# Fitting a minibinder to a phage virion morphogenesis protein

How does a small protein cover a surface that mixes oily side chains, charged groups and an exposed strand edge? Burying hydrocarbon is favorable, but polar groups that lose their water need new partners. That is the problem posed by this target, a phage virion morphogenesis family protein from Methanobrevibacter, possibly represented here by a single domain.

Target sequence: MSASIETNAIALAAKFGTYPSLIKQGLSDGLDESADFGVRTMKTAHNPFSKSGKTLRSIKSITTDEFSRSIGPMTDSLVPLFLEKGTKPHIIMGNPYLSFDGKKGKVILGWKLKNGTKPGIVYHPGTTPRPFVEPARNTLKVMFPRIMATYVKNAIK

Starting binder, 63 residues: MKKKKKKKYKLRIRAGPTLERIELLIKVVDADLAADDDDDEELKELRKRFYKENSDSVDFESN

Predicted complex (target, then binder):
């Protein structure tokens, strides 16, 4: 580090640029804390309706780039969407079989016949919404700026 | 008919490190460290912009 050249750069940078690496690290750490907060908030909102724990365990955060995070259920299943939005009454048709857990064990619907297969059909009455992503979004919109300011403040102390 | 890909049900958060946003952030943090200067109307507007920009960066992930 050349002292003479950097003396002028440090004077200018002290106003607006002395901390770019410290600020970048603070932003990254603040994003990680904000993502962790989002995961905890989502899990808390979902927990009362969790049965098997599959959705609960799938709620995670990932880093999508240096300054972006993705938060939510990390699964190919549509169950989290159906939990969040609910569903209207609809027909479920097997291809050709349906299986689900009943009172006394697994139930399989659908029939093999001599001249074809009859698919299983269930009339589902729909479900009430049980949101966990939207409450977390609303809470994060308030907390994210505060967490970011805290981490940057601490990084440039 | 508008066809829409099924959204994965996730949130995205972002903090872009543009020079303008870094300068805004430094000013807001410096005011907090100096025990707050509520008389400065420019600083009040910068705080409001910082809060709004970061709040608006929290949204549902598209696609």
């Amino acid at each position: 580090m050349s002292a003479s050249i950097e003396t002028n750069a440090i004077a200018l940078a002290a106003k607006f640029g002395t901390y770019p690496s410290l600020i970048k690290q603070g932003l990254s750490d603040g994003l990680d804390e904000s993502a962790d907060f989002g995961v905890r908030t989502m899990k808390t909102a979902h927990n009362p309706f969790s049965k098997s724990g599959k959705t609960l365990r799938s709620i995670k955060s990932i880093t999508t780039d240096e300054f972006s995070r993705s938060i939510g259920p990390m699964t190919d299943s549509l169950v989290p969407l159906f939990l969040e939005k609910g569903t209207k009454p609809h027909i479920i048709m097997g291809n050709p079989y349906l299986s689900f857990d009943g009172k006394k064990g697994k139930v399989i619907l659908g029939w093999k016949l001599k001249n074809g297969t009859k698919p299983g059909i269930v009339y589902h009455p729909g479900t009430t919404p049980r949101p966990f992503v939207e409450p977390a979004r609303n809470t994060l919109k308030v907390m994210f700026p505060r967490i970011m300011a805290t981490y940057v403040k601490n990084a440039i102390k | 008919m508008k066809k829409k890909k099924k959204k994965k049900y996730k949130l995205r958060i972002r903090a872009g490190p543009t020079l303008e946003r870094i300068e805004l952030l430094i000013k807001v943090v410096d005011a907090d460290l100096a025990a707050d200067d509520d008389d400065d109307e420019e600083l009040k507007e910068l705080r409001k912009r910082f809060y709004k920009e970061n709040s608006d960066s929290v949204d549902f992930e598209s696609n």

Every structure and binding outcome here comes from computation rather than experiment. Each round makes one or two swaps in the reference, the best design so far.

## Round 1: K6→F/V58→D

Binder K6 touches target L78, while binder V58, in the second strand, rests against target L140, K141 and F144. What do a ring and an acid do here?

Prediction: They are expected to reduce affinity greatly, and the reference stands. No reliable binding arrangement emerges. A charge beside leucine and phenylalanine is plausibly costly, though neither swap is tested alone.

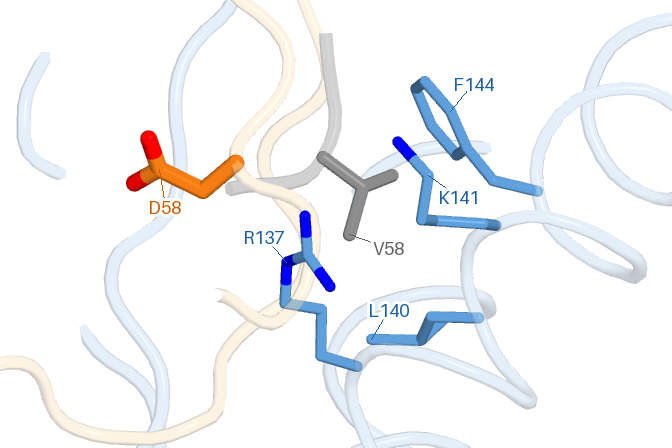
V58→D overlaid on the earlier pose, with the old side chain gray, the new one orange, and target R137, L140, K141 and F144 blue. Only one of the repeated predictions is pictured each time, with dashes for its possible hydrogen bonds; some don't hold up in repeat predictions, and the text doesn't count them.

## Round 2: F60→I

Binder F60, in the second strand, covers target V133, E134 and R137. Can isoleucine take its place?

Prediction: This swap is expected to reduce affinity and is dropped. The binder's placement becomes uncertain, suggesting that a branched side chain cannot replace the ring's reach and flat face.

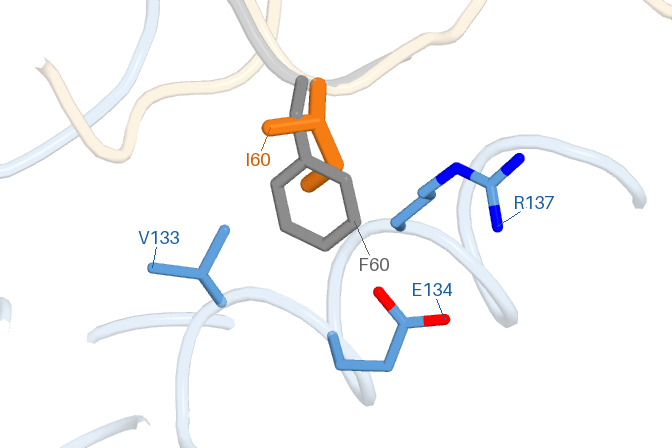
F60→I beside target V133, E134 and R137.

## Round 3: L25→I/V58→Y

Binder L25, in the first helix, meets target V152, and binder V58 meets target L140, K141 and F144. What follows from reshaping one and enlarging the other?

Prediction: A large reduction in affinity is expected, so neither is kept. There is no dependable pose to inspect. Both aspartate and tyrosine may be poor substitutes for compact, nonpolar valine, but their partner swaps could also be responsible.

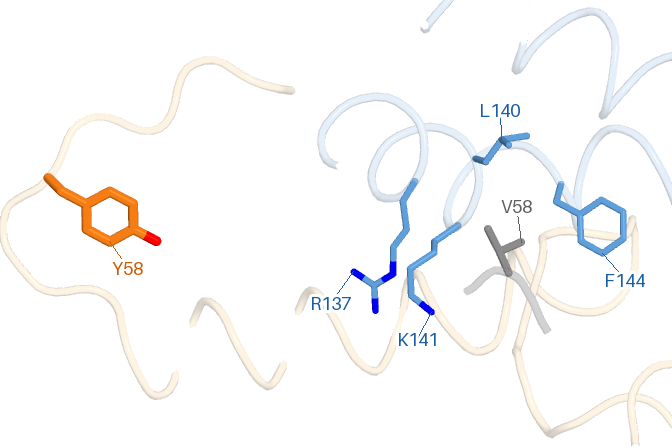
V58→Y overlaid on the earlier pose, with target R137, L140, K141 and F144.

## Round 4: S57→I/D59→F

Binder S57, in a loop, grazes target F144, and binder D59, in the second strand, forms a salt bridge with target R137. How do hydrophobic replacements fare?

Prediction: The pair is expected to reduce affinity and is discarded. With the complex poorly defined, contacts cannot explain why.

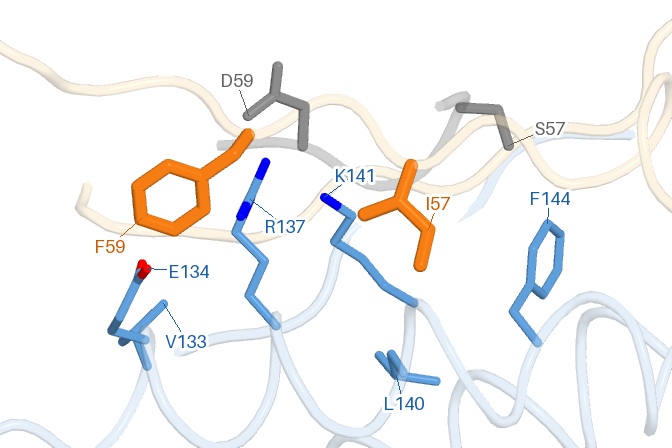
S57→I/D59→F near target R137, L140, K141 and F144.

## Round 5: P17→A/D56→G

In the binder's loops, P17 leans on target F67 and D56 brushes target K141. What does added flexibility do?

Prediction: Expected affinity is about the same, and the reference stays. Neither new residue holds a target contact, so the old contacts seem dispensable or offset by small adjustments elsewhere.

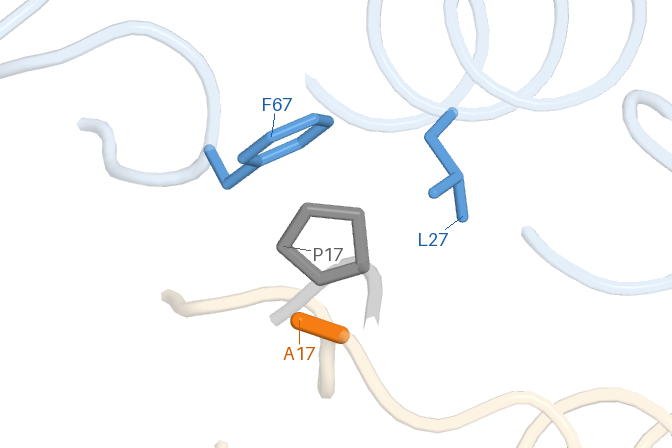
P17→A near target L27 and F67.

## Round 6: K10→R/L11→V

Binder K10 touches target I71, G72 and M74. Binder L11, in the first strand, nestles among target M42, V133, A136 and R137. Do conservative swaps matter here?

Prediction: Little change in affinity is expected, and neither is adopted. Arginine keeps lysine's contacts. Valine packs only against target R137 but preserves the backbone hydrogen bond to target I71, which may matter more than side-chain size.

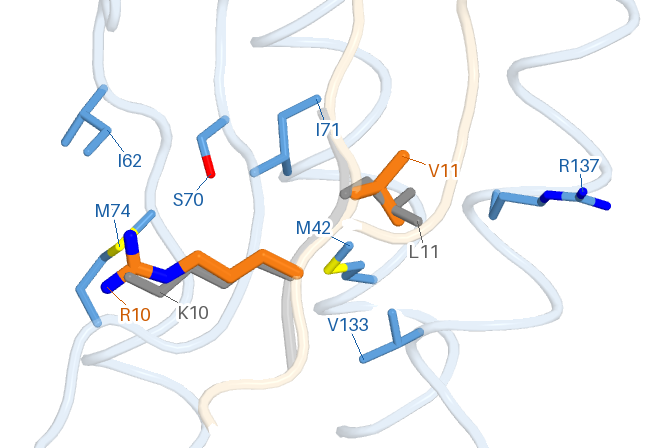
K10→R/L11→V among target M42, I71, M74, V133 and R137.

## Round 7: D59→R

Binder D59 pairs with target R137. What happens when its charge is reversed?

Prediction: Affinity is expected to hold roughly steady, leaving the reference in place. The salt bridge disappears, while the backbone of binder V58 gains a hydrogen bond to target R137, possibly compensating.

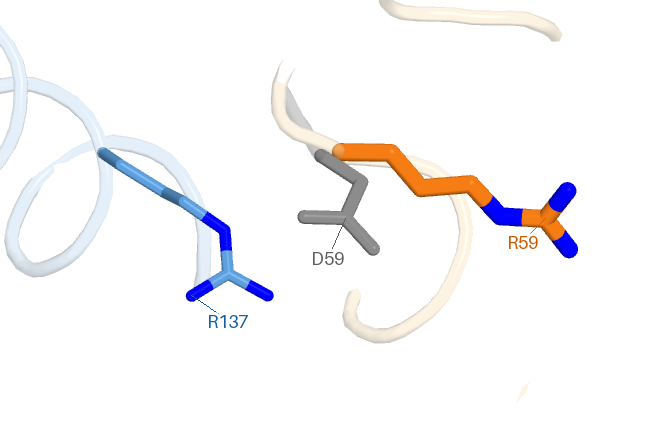
D59→R beside target R137.

## Round 8: D59→E

What if binder D59, the partner of target R137, keeps its charge but grows by one carbon?

Prediction: Again no real change in affinity is expected, and aspartate stays. Glutamate only skims target R137. Together with round 7, this suggests the salt bridge contributes little.

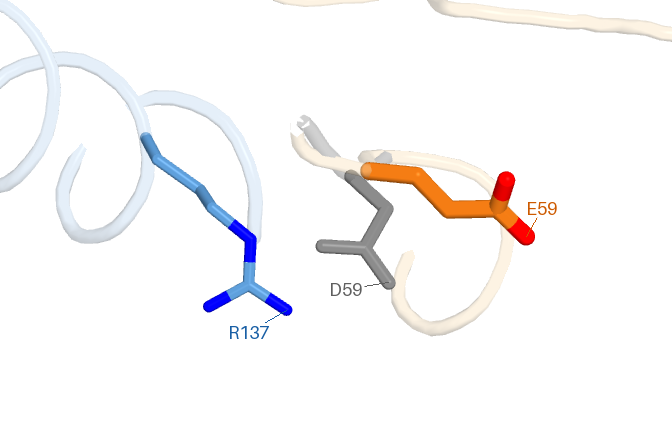
D59→E beside target R137.

## Round 9: R12→K

Binder R12, in the first strand, makes glancing contact with target R69. Does the kind of positive side chain matter?

Prediction: The swap is expected to leave affinity essentially unchanged and is not retained. Lysine lightly touches target S68 and R69, consistent with a peripheral position.

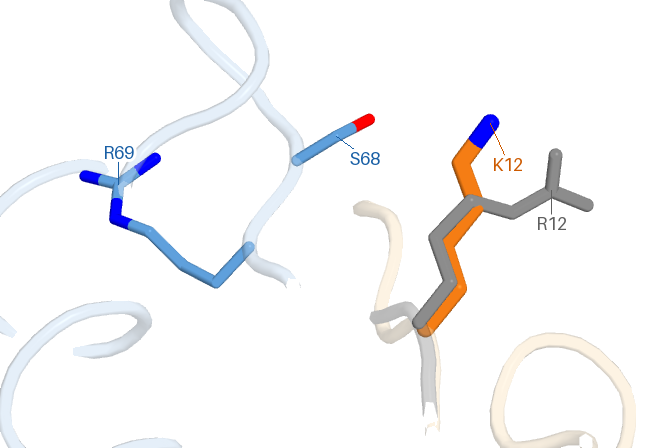
R12→K near target S68 and R69.

## Round 10: L11→I/F50→P

Binder L11 contacts target M42, V133, A136 and R137, while binder F50, in the second helix, contacts target A149. What do isoleucine and proline bring?

Prediction: Reduced affinity is expected, and the reference stands. The binder has no reliable placement. Proline disrupts helices and valine is tolerated at binder position 11, making F50→P the likelier cause.

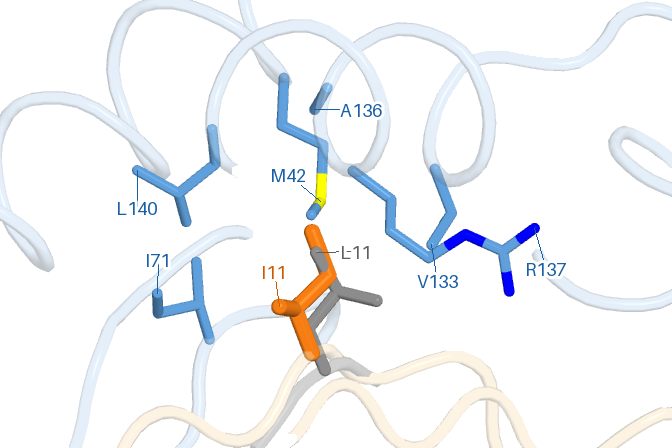
L11→I among target M42, I71, V133, A136, R137 and L140.

## Round 11: I13→L/E23→R

Binder I13, in the first strand, sits among target L31, S34, R69, I71 and F144. Binder E23, in the first helix, touches target F16. How do an isomer and a charge reversal fare?

Prediction: Together they are expected to reduce affinity and are dropped. No trustworthy pose results. The pocket may prefer isoleucine's shape, but the two effects cannot be separated.

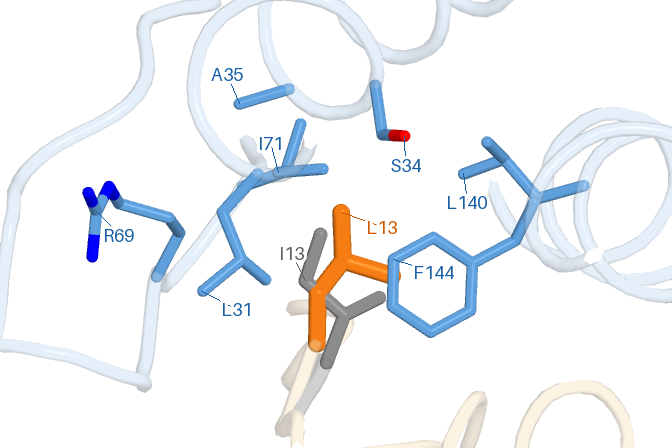
I13→L among target L31, S34, R69, I71 and F144.

## Round 12: E23→F/F60→R

Binder E23 meets target F16, and binder F60 meets target V133, E134 and R137. What if the first gains a ring and the second loses one?

Prediction: Expected affinity falls, so the reference remains. The arrangement is uncertain. Losing the ring fits round 2, and arginine might also repel target R137, although E23→F could contribute.

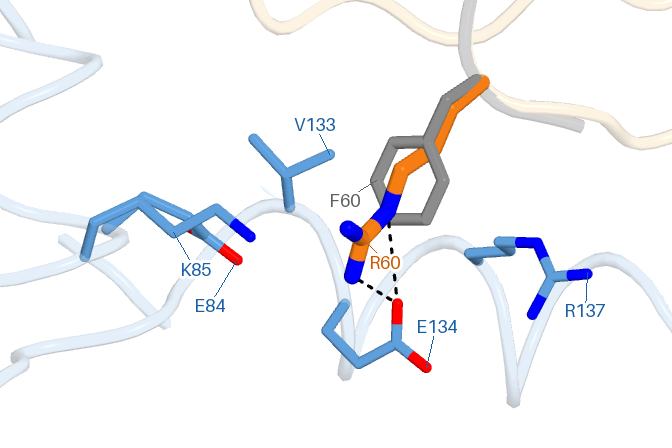
F60→R near target V133, E134 and R137.

## Round 13: F50→Y

Binder F50 rests on target A149. What does adding a hydroxyl do?

Prediction: It is expected to enhance affinity, and this design becomes the reference. Binder Y50 now lies against target P145. Binder L19 and I22 gain contact with target F16, and binder L25 with target M148, while contacts with target I23 are lost. Aromatic rings stack well on proline, so repacking is a plausible cause; the hydroxyl shows no hydrogen bond to the target.

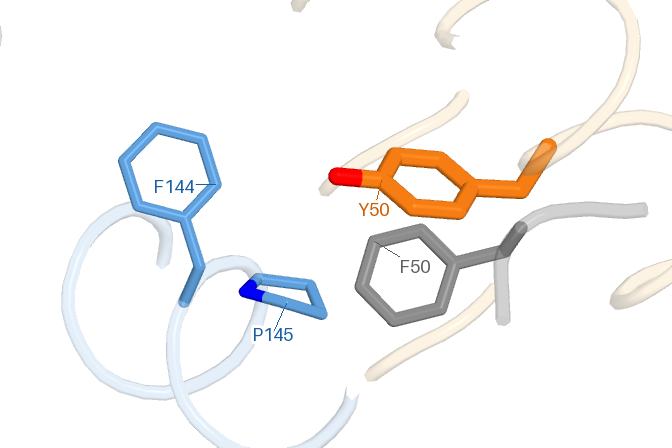
F50→Y overlaid beside target F144 and P145.

## Round 14: K6→G/F60→Y

Binder K6, in a loop, now has no stable target contact, while binder F60 still covers target V133, E134 and R137. What comes of trimming one and adding a hydroxyl to the other?

Prediction: Enhanced affinity is expected, and both swaps enter the reference. Tyrosine stays against target V133 and R137 and hydrogen-bonds to target E134. A ring with a polar tip seems to suit this mixed patch, though glycine may share the credit.

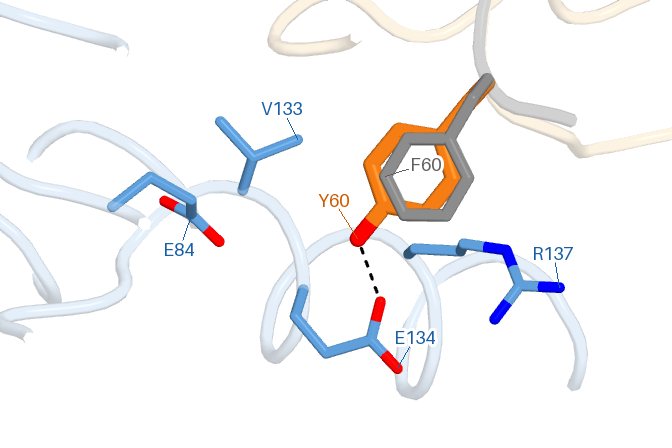
F60→Y near target E84, V133, E134 and R137.

## Round 15: R12→Q/I26→S

Binder R12 grazes target R69, and binder I26, in the first helix, presses against target I23. How do neutral polar replacements fare?

Prediction: They are expected to reduce affinity sharply and are discarded. The binder shifts, its Q12 hydrogen-bonds to target T64, and its S26 has no lasting contact. Lost hydrophobic packing probably outweighs the new bond.

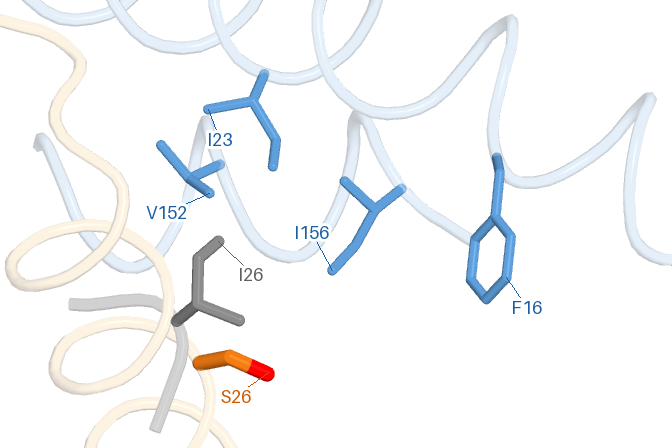
I26→S near target F16, I23, V152 and I156.

## Round 16: Y9→T/G16→P

In the binder's loops, Y9 currently touches target P73, P80 and L81, while G16 has no steady partner. What do a smaller side chain and a stiffer backbone do?

Prediction: The pair is expected to enhance affinity and joins the reference. Threonine keeps tyrosine's contacts. The pose shifts, bringing binder A15 and P16 against target L27, and binder L25 against target P145 and M148. Proline may both steady the loop and supply nonpolar surface, but its effect is not isolated.

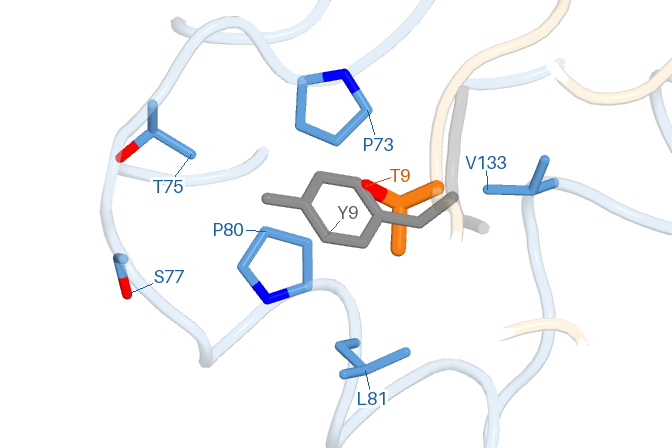
Y9→T near target P73, P80 and L81.

## Round 17: K10→R/N54→M

Binder K10, in a loop, now touches target M74, and binder N54, in the second helix, has no persistent contact. What do longer side chains offer?

Prediction: A reduction in affinity is expected, so neither is kept. Arginine hydrogen-bonds to the backbone of target P73, and methionine reaches target F144, P145 and M148. However, the binder moves and its A15 and P16 leave target L27, which may cost more than the new contacts return.

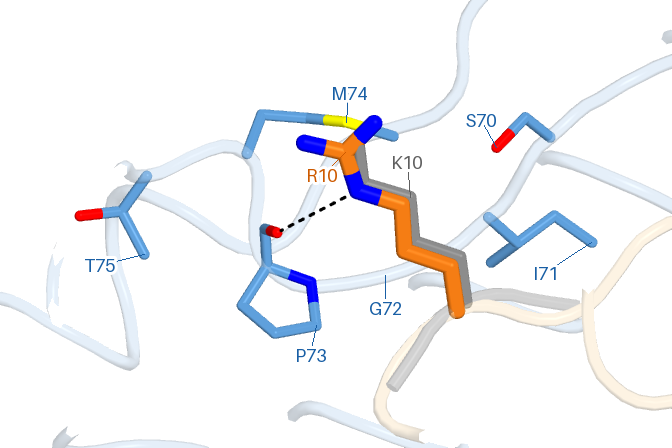
K10→R beside target I71, G72, P73 and M74.

## Round 18: P16→G/Y60→F

Binder P16 rests on target L27, and binder Y60 hydrogen-bonds to target E134. What happens when both revert?

Prediction: Reverting is expected to reduce affinity, and the reference holds. The pose shifts, glycine loses the contact, and phenylalanine packs without the hydrogen bond. This supports proline, tyrosine or both, without separating them.

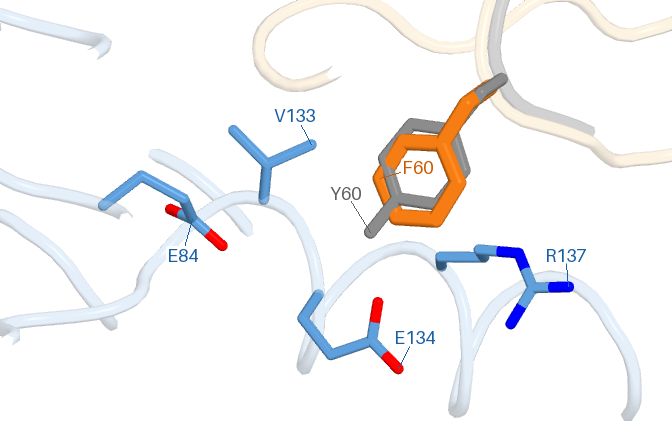
Y60→F near target E84, V133, E134 and R137.

## Round 19: L46→E/N54→M

Neither L46 nor N54, both in the binder's second helix, steadily touches the target. Does swapping them matter?

Prediction: The pair is expected to reduce affinity greatly and is dropped. Neither new residue engages the target, yet binder P16 loses target L27 and binder Y51 loses its hydrogen bond to target K141. Direct contacts do not explain this; glutamate might disturb the binder's own packing.

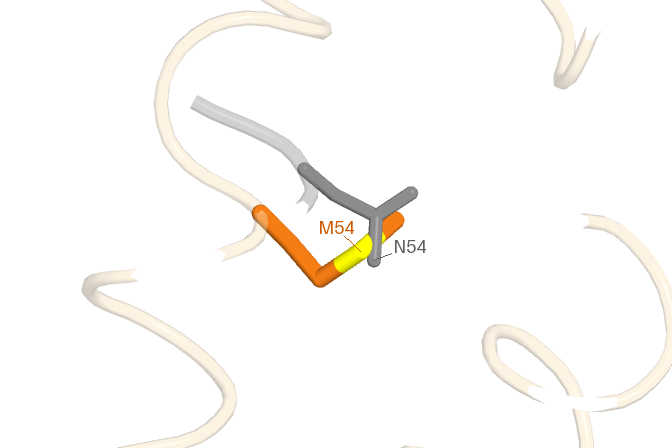
N54→M, with no target residue close enough to draw.

## The design carrying K6→G/Y9→T/G16→P/F50→Y/F60→Y

The reference from round 16 is the best overall, and its swaps together are expected to enhance affinity greatly over the start.

Final binder: MKKKKGKKTKLRIRAPPTLERIELLIKVVDADLAADDDDDEELKELRKRYYKENSDSVDYESN

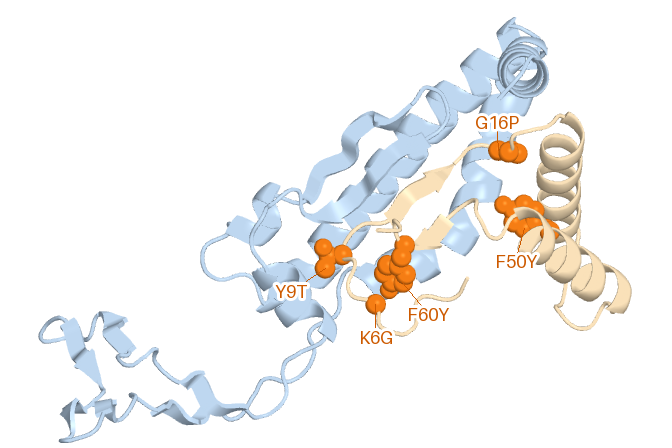
The final complex, with the target pale blue, the binder pale orange, and side chains that differ from the start as orange spheres.

## What this target wants

The predictions favor a binder strand that pairs its backbone with target F67, R69 and I71, while binder L11 and I13 fill the adjoining nonpolar surface. In the following loop, they favor designs with proline at binder position 16, against target L27.

Along the target's helices, the favored designs offer hydrophobic residues at binder positions 25, 26 and 29, tyrosine at 50 against target P145, and compact valine at 58 against target L140 and F144. Binder position 60 appears to need a ring, with tyrosine also reaching target E134. Binder positions 12 and 59 tolerate the charged replacements tried.

The predictions argue against removing that ring. With less certainty, because the swaps come in pairs, they also disfavor charge or bulk at binder position 58, serine at 26, proline or a new acid in the second helix, and added contacts that pull the loop away from target L27.